# Side-chain substitutions at an antibody interface with a CpXC domain

The target is a CpXC domain-containing protein from Eubacteriales, possibly a single domain of the full protein: MCKNCGQIHFYDRFRSTLQYSHEISKIRGLVDCGDMVVESGTIPLEEVRGEIRGYFRHEVRCTICGQRFAVWLDTSDGSGGLSPLN

The starting binder is an antibody Fv with heavy-chain and light-chain variable domains: VH: QVQLVQSGGEVKKPGASVKVSCKASGYGATLGGISWVRQAPGQGLEWMGWIDADSGDTNYEQKFQGRVTMTTDTSTGTAYMELRSLTSDDTAVYYCARIPIRDDGSPIRLGMFVWGQGTTVTVSS VL: DIQLTQSPDSLAVSLGERATINCKSSQSLFDSDLGKNLLAWYQQKPGQPPKLLIYWASTRKSGVPDRFSGSGSGTDFTLTISSLQAEDVAVYYCQQAYSDLWTFGGGTKVDIK

Co-folded model of the target and the binder:
Amino acid sequence: MCKNCGQIHFYDRFRSTLQYSHEISKIRGLVDCGDMVVESGTIPLEEVRGEIRGYFRHEVRCTICGQRFAVWLDTSDGSGGLSPLN
Amino acid sequence: QVQLVQSGGEVKKPGASVKVSCKASGYGATLGGISWVRQAPGQGLEWMGWIDADSGDTNYEQKFQGRVTMTTDTSTGTAYMELRSLTSDDTAVYYCARIPIRDDGSPIRLGMFVWGQGTTVTVSS
Amino acid sequence: DIQLTQSPDSLAVSLGERATINCKSSQSLFDSDLGKNLLAWYQQKPGQPPKLLIYWASTRKSGVPDRFSGSGSGTDFTLTISSLQAEDVAVYYCQQAYSDLWTFGGGTKVDIK
Repeated sequence: MCKNCGQIHFYDRFRSTLQYSHEISKIRGLVDCGDMVVESGTIPLEEVRGEIRGYFRHEVRCTICGQRFAVWLDTSDGSGGLSPLN
Repeated sequence: QVQLVQSGGEVKKPGASVKVSCKASGYGATLGGISWVRQAPGQGLEWMGWIDADSGDTNYEQKFQGRVTMTTDTSTGTAYMELRSLTSDDTAVYYCARIPIRDDGSPIRLGMFVWGQGTTVTVSS
Repeated sequence: DIQLTQSPDSLAVSLGERATINCKSSQSLFDSDLGKNLLAWYQQKPGQPPKLLIYWASTRKSGVPDRFSGSGSGTDFTLTISSLQAEDVAVYYCQQAYSDLWTFGGGTKVDIK
């Protein structure tokens, strides 16, 4: 596991929007410094801030090892998570 | 957000040395790889070299080899660039910039993603 | 050393019009293992540090407006601003990440006509 990927924790569900916000902030920091890149997202990653309401999904890739991740939250039903992608 | 904060501007006499610091702060505040770039007044960007913050390995542009020393202090998240034997030609703004770096210490060949605010060094008699 | 030659040195473009900046490399920047051209573009506004816009010749850094695009391959590269805005007045630099010794182009100043 590369050092970028070691910072990523997996979730079947977030306990709160705060937990989602903390994880998305970690991913944003990695993207800002080029350690990850965004491959797709429902909105630009830098626009996920303030009131967390709606559906968000981002797919990112580690530039060091190529591992992909999905992070998502749907505040309408409380679903969400963070998982590796093949 | 990741930020690089550099030390303040300096005025030096010819023959002196300058040591500029570059501290990582904010989320993702590891140094990774640090590149140093300078810009003389009214001129373009000049790459000076880079350092792997974890290993301390450096790669200097030939023009600066022998005059520059790049170091890091991982306990404080700070990189340093020391330039010795200054002349008036060294008057410039000096920037640090973070680059992504592989586990083996080599830079990922993308570019310089986060830049410090710059440190003005003026060399005058 | 890999030399990068930018053209023009300066250009003036009316608001809302297209600005085109060229960068020519003394050797190919194409990395066959990555399938990418290892060329980056930066924007520098007066009194500010450079800001990365494009890497791998055509990939926009997250947060960079869609009006900025990069194209080209091998030795010939282009930065295009599709609809120039007032905040786009700056100097633009290309930079190669192909060799162990990174180099910049000489810069292209973009002004409003």

The site on the target includes a helix bearing R28, V31, D32 and C33, the adjoining loop residues G34 and D35, and V37 on a strand. Around these lie a loop from T63 to C65, a helical patch at L45 and E46, and the N-terminal segment around K3. The starting antibody meets this surface mainly through CDR-H3, with further contacts from CDR-H1, CDR-H2 and the region around CDR-L2. Residues are numbered sequentially along each chain, without a standard antibody scheme.

All structures and effects described here come from comparing computed models of the complex, and none is measured. Each candidate is made from the best design so far, called the current lead, and compared with it.

## CDR-H3, light-chain position 55 and the target loops

The first candidate carries heavy-chain D103->V/L110->M, both in CDR-H3. D103 only grazes target C2, K3 and I64, while L110 rests against T63. The candidate is predicted to bind more tightly and becomes the current lead. V103 lightly touches I64, and M110 keeps the T63 contact. Removing a charge beside hydrophobic I64 may help, as may the flexibility of methionine, but the two effects cannot be separated.

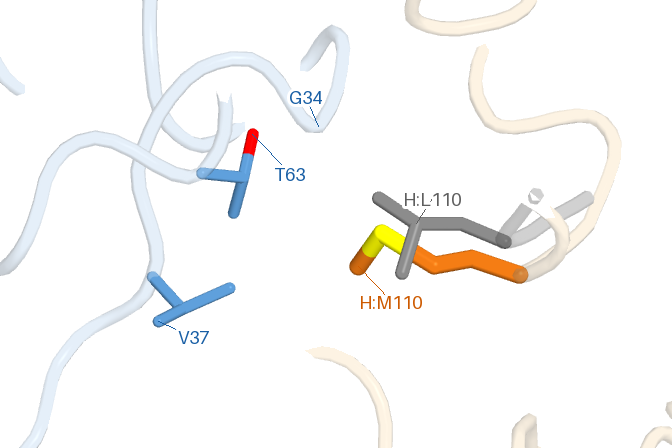
Heavy-chain L110->M near target G34, V37 and T63, with the old side chain in gray, the new one in orange and target residues in blue. Throughout, dashed lines are the polar contacts of just the one model drawn; only those that persist from model to model count as bonds in the text.

Heavy-chain I101->L/M110->L alters an isoleucine that brushes target I64 and returns position 110, against T63, to leucine. By the model, this candidate is less likely to bind, and the lead stands. Both leucines touch what their predecessors did, while heavy-chain V2 loses target G29 and heavy-chain Y27 loses H22. The result is compatible with a preference for methionine at 110, although the substitution at 101 could equally be responsible.

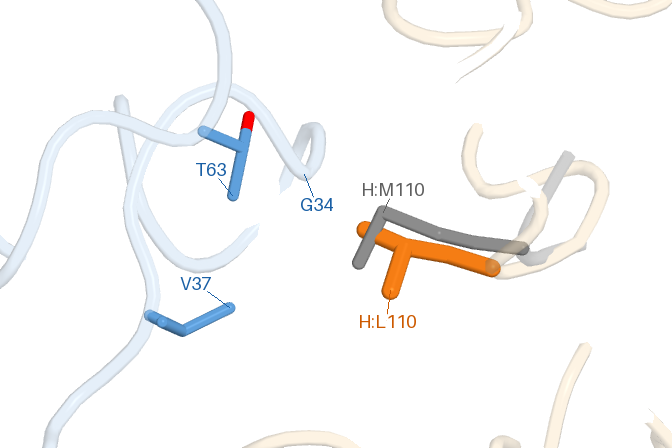
Heavy-chain M110->L beside target G34, V37 and T63.

The next candidate combines heavy-chain I108->V with light-chain Y55->F. I108 lies against target T63 and I64, and Y55, a framework residue, makes only marginal contact with V37. Tighter binding is predicted, and both substitutions are carried forward. V108 retains T63 alone, F55 sits against V37, and heavy-chain V103 now packs on I64 and forms a backbone-to-backbone hydrogen bond with it. The smaller valine may let the two loops approach, while a ring without a hydroxyl plausibly suits nonpolar V37. The V2 and Y27 contacts disappear here too, along with one between Y27 and target S25, so they seem dispensable.

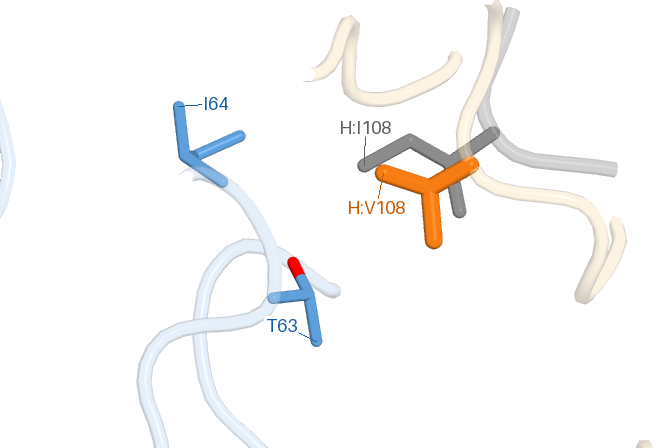
Heavy-chain I108->V beside target T63 and I64.

In heavy-chain R102->P/V114->T, the original arginine skims target T63 and I64, and the valine leans on C33. This pair is predicted to bind more weakly and is dropped. P102 just reaches I64, T114 only brushes D32 and C33, and the backbone hydrogen bond from heavy-chain V103 is gone. Proline may constrain the loop next to that bond, and polar threonine may be a poorer partner for cysteine.

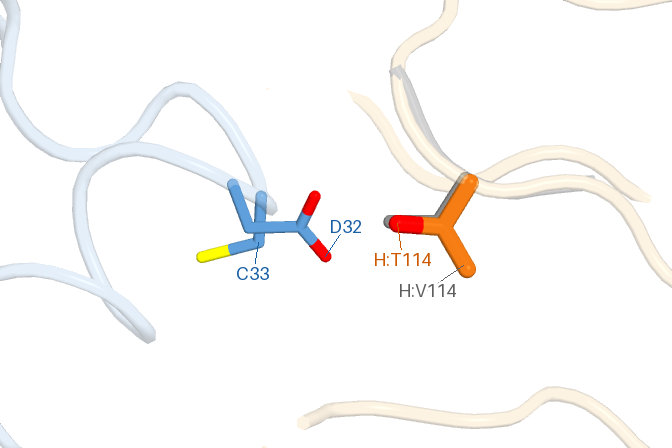
Heavy-chain V114->T beside target D32 and C33.

## CDR-H2, CDR-H3 and CDR-L2 across the site

Heavy-chain D54->I replaces a CDR-H2 aspartate that forms a salt bridge with target K3 in the starting design but hardly touches it in the current lead. Predicted binding is essentially unchanged, so the lead is kept. I54 is just as loosely associated with K3, which suggests that the charge matters little at this stage. Heavy-chain V103 also loses its hydrogen bond and packing with I64, a caution against reading an outcome from any one contact.

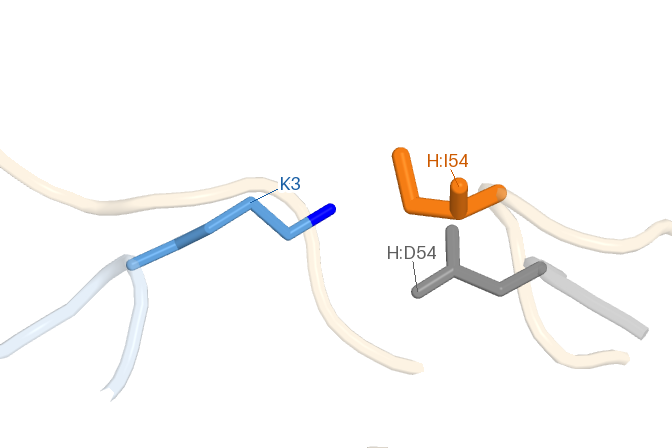
Heavy-chain D54->I near target K3.

Heavy-chain V108->L/F113->R changes the valine against target T63 and the phenylalanine that covers C33 and G34. The model makes this candidate far less likely to bind, and it is set aside. No reliable arrangement of the complex emerges, so the new contacts are unknown. Glycine leaves the target backbone exposed for a flat ring to lie on, a role that charged arginine would probably fill poorly, but the larger residue at 108 may also contribute.

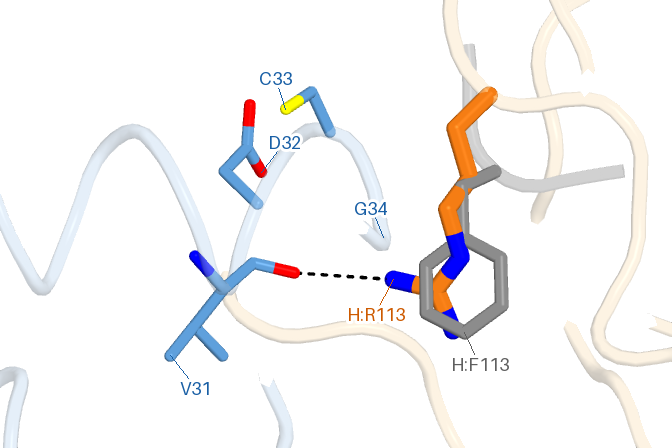
Heavy-chain F113->R beside target V31, D32, C33 and G34.

Light-chain S62->V acts on CDR-L2, where the serine hydrogen-bonds to target E46. This single substitution is predicted to tighten binding and enters the lead. V62 nestles among R28, V31 and E46, although the serine's hydrogen bond is lost, as is the one from the light-chain G63 backbone to E46. The likely explanation is that V31 and the aliphatic portions of the two charged side chains offer a nonpolar surface, and covering it is worth more than hydrogen bonds that compete with water.

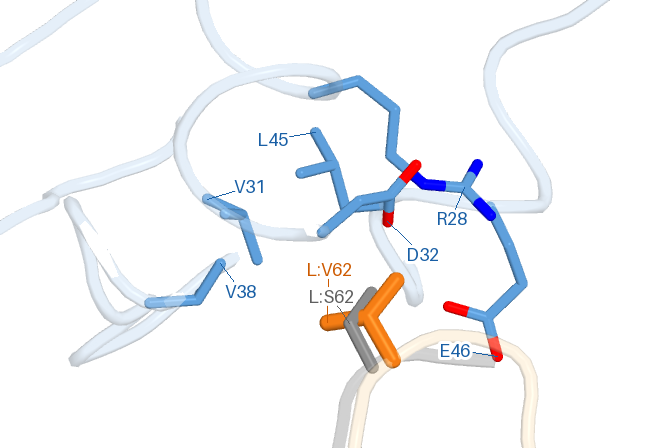
Light-chain S62->V among target R28, V31, D32, V38, L45 and E46.

## CDR-H3 along target D35, G34 and I64

Heavy-chain R98->P replaces the arginine at the base of CDR-H3, which forms a salt bridge with target D35. Predicted binding is much weaker, and R98 stays. The model cannot place the variant on the target with confidence. Proline removes the charge pair and also restricts the backbone where the loop begins, so the cause may be electrostatic, structural or both.

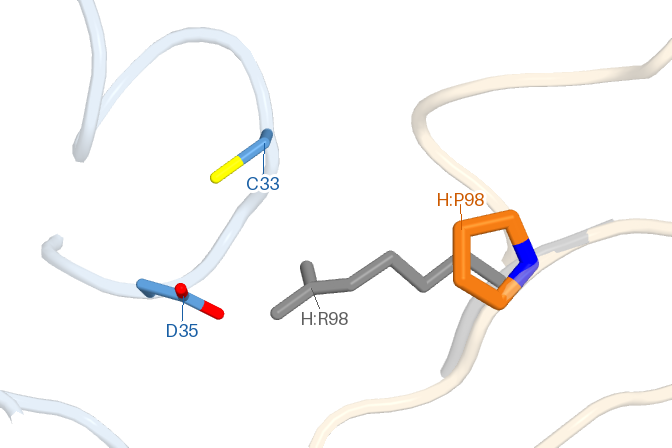
Heavy-chain R98->P near target C33 and D35, with the variant laid onto the earlier design's pose.

Two residues along, heavy-chain P100->L exchanges a proline that sits against target G34. This candidate is far less likely to bind, by the model, and is not retained. Again there is no dependable bound structure to inspect. A reasonable inference is that leucine is too bulky for a position so close to the target backbone.

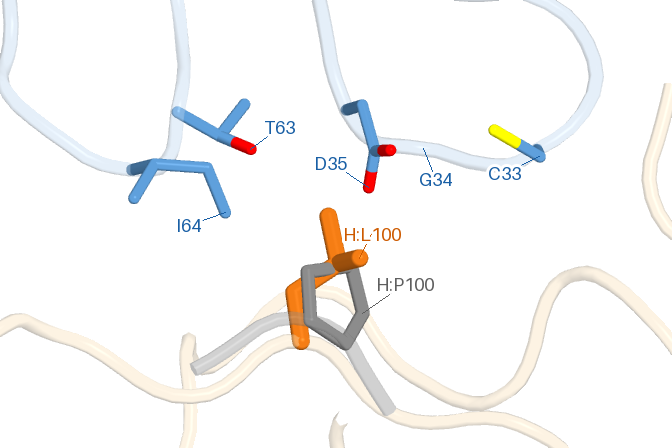
Heavy-chain P100->L near target C33, G34, D35, T63 and I64, with the variant laid onto the earlier design's pose.

Heavy-chain R102->H/V103->I involves the arginine that skims target T63 and I64 and the valine that now packs against both I64 and C65, besides its backbone bond to I64. The prediction is for weaker binding, and the lead is unchanged. H102 gains a hydrogen bond to the T63 backbone, and I103 keeps the bond to I64 but loses the packing. Isoleucine may fit less snugly than valine, although both candidates that replace R102 fare worse, so its loss could also matter.

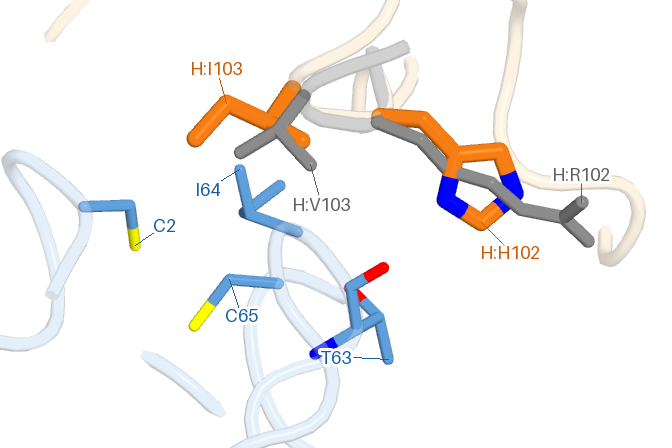
Heavy-chain R102->H/V103->I beside target C2, T63, I64 and C65.

## CDR-H1, CDR-L2 and neighboring loops

Heavy-chain T30->Y places a large aromatic residue in CDR-H1, where the threonine has no consistent contact with the target. The candidate is predicted to bind about as well as the current lead and is not adopted. Y30 does reach K3 and I64, but added contact at this edge of the site apparently brings little.

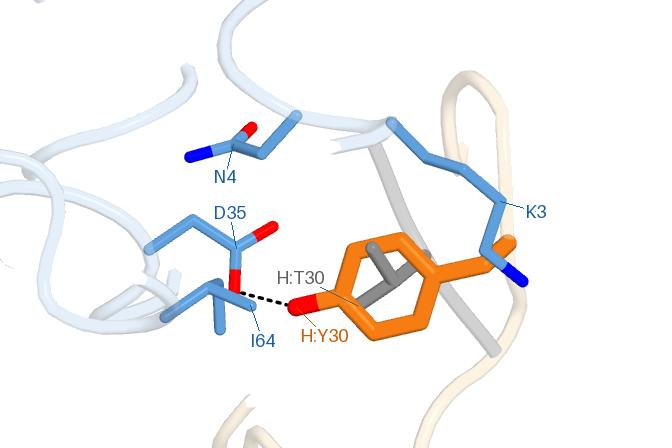
Heavy-chain T30->Y near target K3, N4, D35 and I64.

Heavy-chain V108->L is next paired with light-chain K61->R. The valine rests on target T63, and the lysine barely reaches D32. Much weaker binding is predicted, and neither substitution is kept. L108 still meets T63, and R61 hydrogen-bonds to the D32 backbone. Heavy-chain Y27 gains target K26 and heavy-chain D54 recovers its salt bridge with K3, while heavy-chain M110 leaves G34 and light-chain W56 leaves V37. This pattern suggests a shift away from the center of the site. Leucine at 108 now appears in two large predicted losses, which casts suspicion on it, though it is never tested alone.

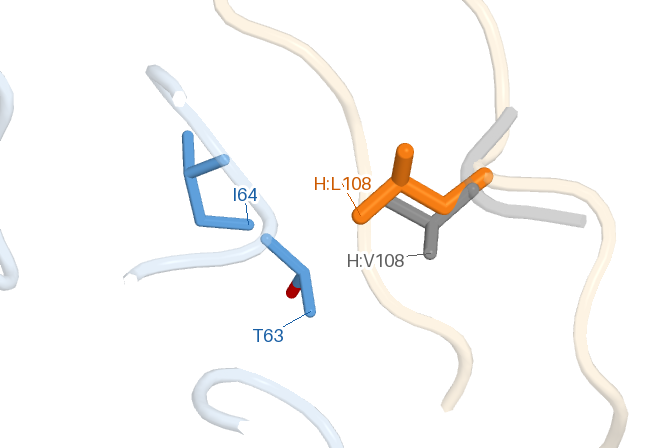
Heavy-chain V108->L beside target T63 and I64.

Heavy-chain I101->W with light-chain V62->Y enlarges a residue that brushes target I64 and another that lies among R28, V31 and E46. The model rates the pair far less likely to bind, leaving the lead in place. W101 still only grazes I64, and Y62 contacts V31, L45 and E46 but not R28. Heavy-chain Y27 again gains K26, while heavy-chain V103 loses C65 and light-chain W56 loses V37. Either rigid ring could be displacing the antibody.

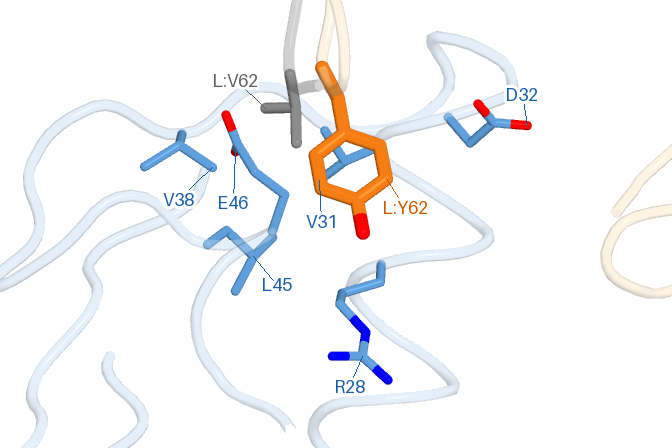
Light-chain V62->Y among target R28, V31, D32, V38, L45 and E46.

Heavy-chain A53->S with light-chain S99->G changes residues in CDR-H2 and CDR-L3 that make no steady contact with the target. There is no appreciable difference in predicted binding, and the lead remains. Neither replacement engages the target, consistent with both positions lying outside the interface.

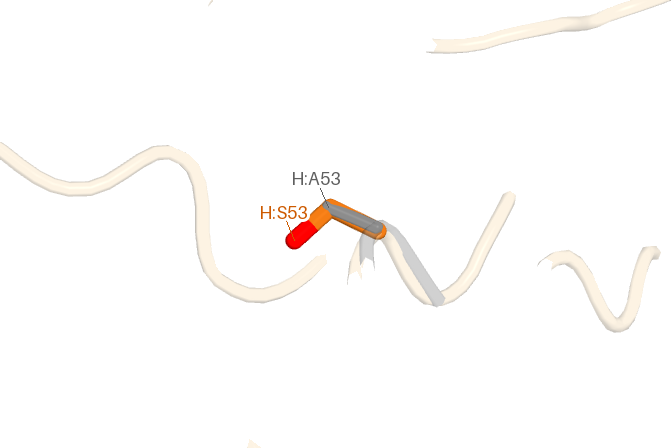
Heavy-chain A53->S, with no target residue close enough to be drawn.

Heavy-chain P100->G with light-chain V62->M replaces the proline against target G34 and the valine against R28, V31 and E46. This candidate is predicted to bind more tightly and becomes the lead. M62 keeps the valine's partners and adds D32 and L45, while light-chain K61 gains a salt bridge with D32 and a hydrogen bond to its backbone. G100 only brushes I64, and both it and heavy-chain M110 lack the earlier G34 contacts. Flexible methionine may follow the surface better than valine or tyrosine, and glycine avoids the crowding inferred for leucine, but their separate contributions are unknown.

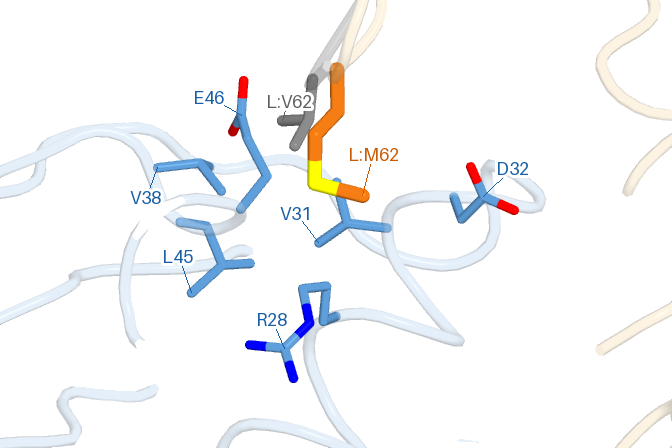
Light-chain V62->M among target R28, V31, D32, V38, L45 and E46.

## The resulting interface

The best design overall carries heavy-chain P100->G/D103->V/I108->V/L110->M and light-chain Y55->F/S62->M. Its interface is modelled with confidence, and it is predicted to bind much more tightly than the starting antibody.

Its sequence is: VH: QVQLVQSGGEVKKPGASVKVSCKASGYGATLGGISWVRQAPGQGLEWMGWIDADSGDTNYEQKFQGRVTMTTDTSTGTAYMELRSLTSDDTAVYYCARIGIRVDGSPVRMGMFVWGQGTTVTVSS VL: DIQLTQSPDSLAVSLGERATINCKSSQSLFDSDLGKNLLAWYQQKPGQPPKLLIFWASTRKMGVPDRFSGSGSGTDFTLTISSLQAEDVAVYYCQQAYSDLWTFGGGTKVDIK

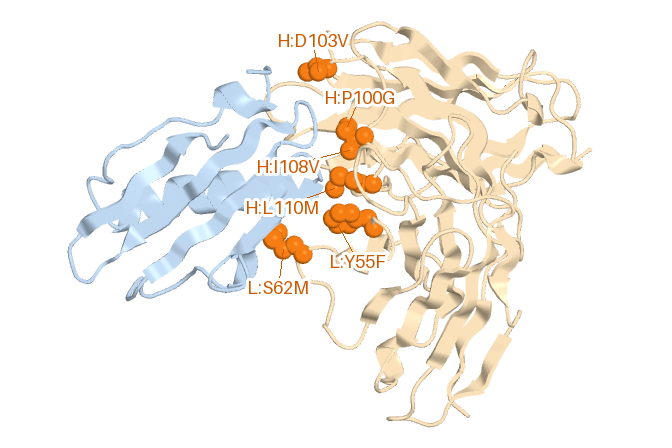
The whole final complex, with the target in pale blue, the binder in pale orange and side chains that differ from the start as orange spheres.

The predictions favor a CDR-H3 that pairs heavy-chain R98 with target D35 and covers the C33 and G34 patch with aromatic F113 and nonpolar V114. Against the target loop from T63 to C65, they favor compact valines at heavy-chain 103 and 108, with methionine at 110. Heavy-chain 100 appears to need a small residue, either glycine or proline.

On the light chain, the favored residues are phenylalanine at 55 and tryptophan at 56 against target V37, and lysine at 61 against D32. Position 62 does best with a nonpolar, nonaromatic side chain reaching toward target V31 and L45. Valine there is the only improvement isolated by a single substitution, while methionine appears in the best design.

The clearest substitutions to avoid are proline at heavy-chain 98 and leucine at 100. Paired substitutions also argue, less directly, against extra bulk at heavy-chain 101, 103 and 108 or light-chain 62, against charge or polarity at heavy-chain 113 and 114, and against replacing heavy-chain R102 or light-chain K61. Changes near target K3 make little predicted difference, so the models favor a close fit across the center of the site over added contacts at its edge.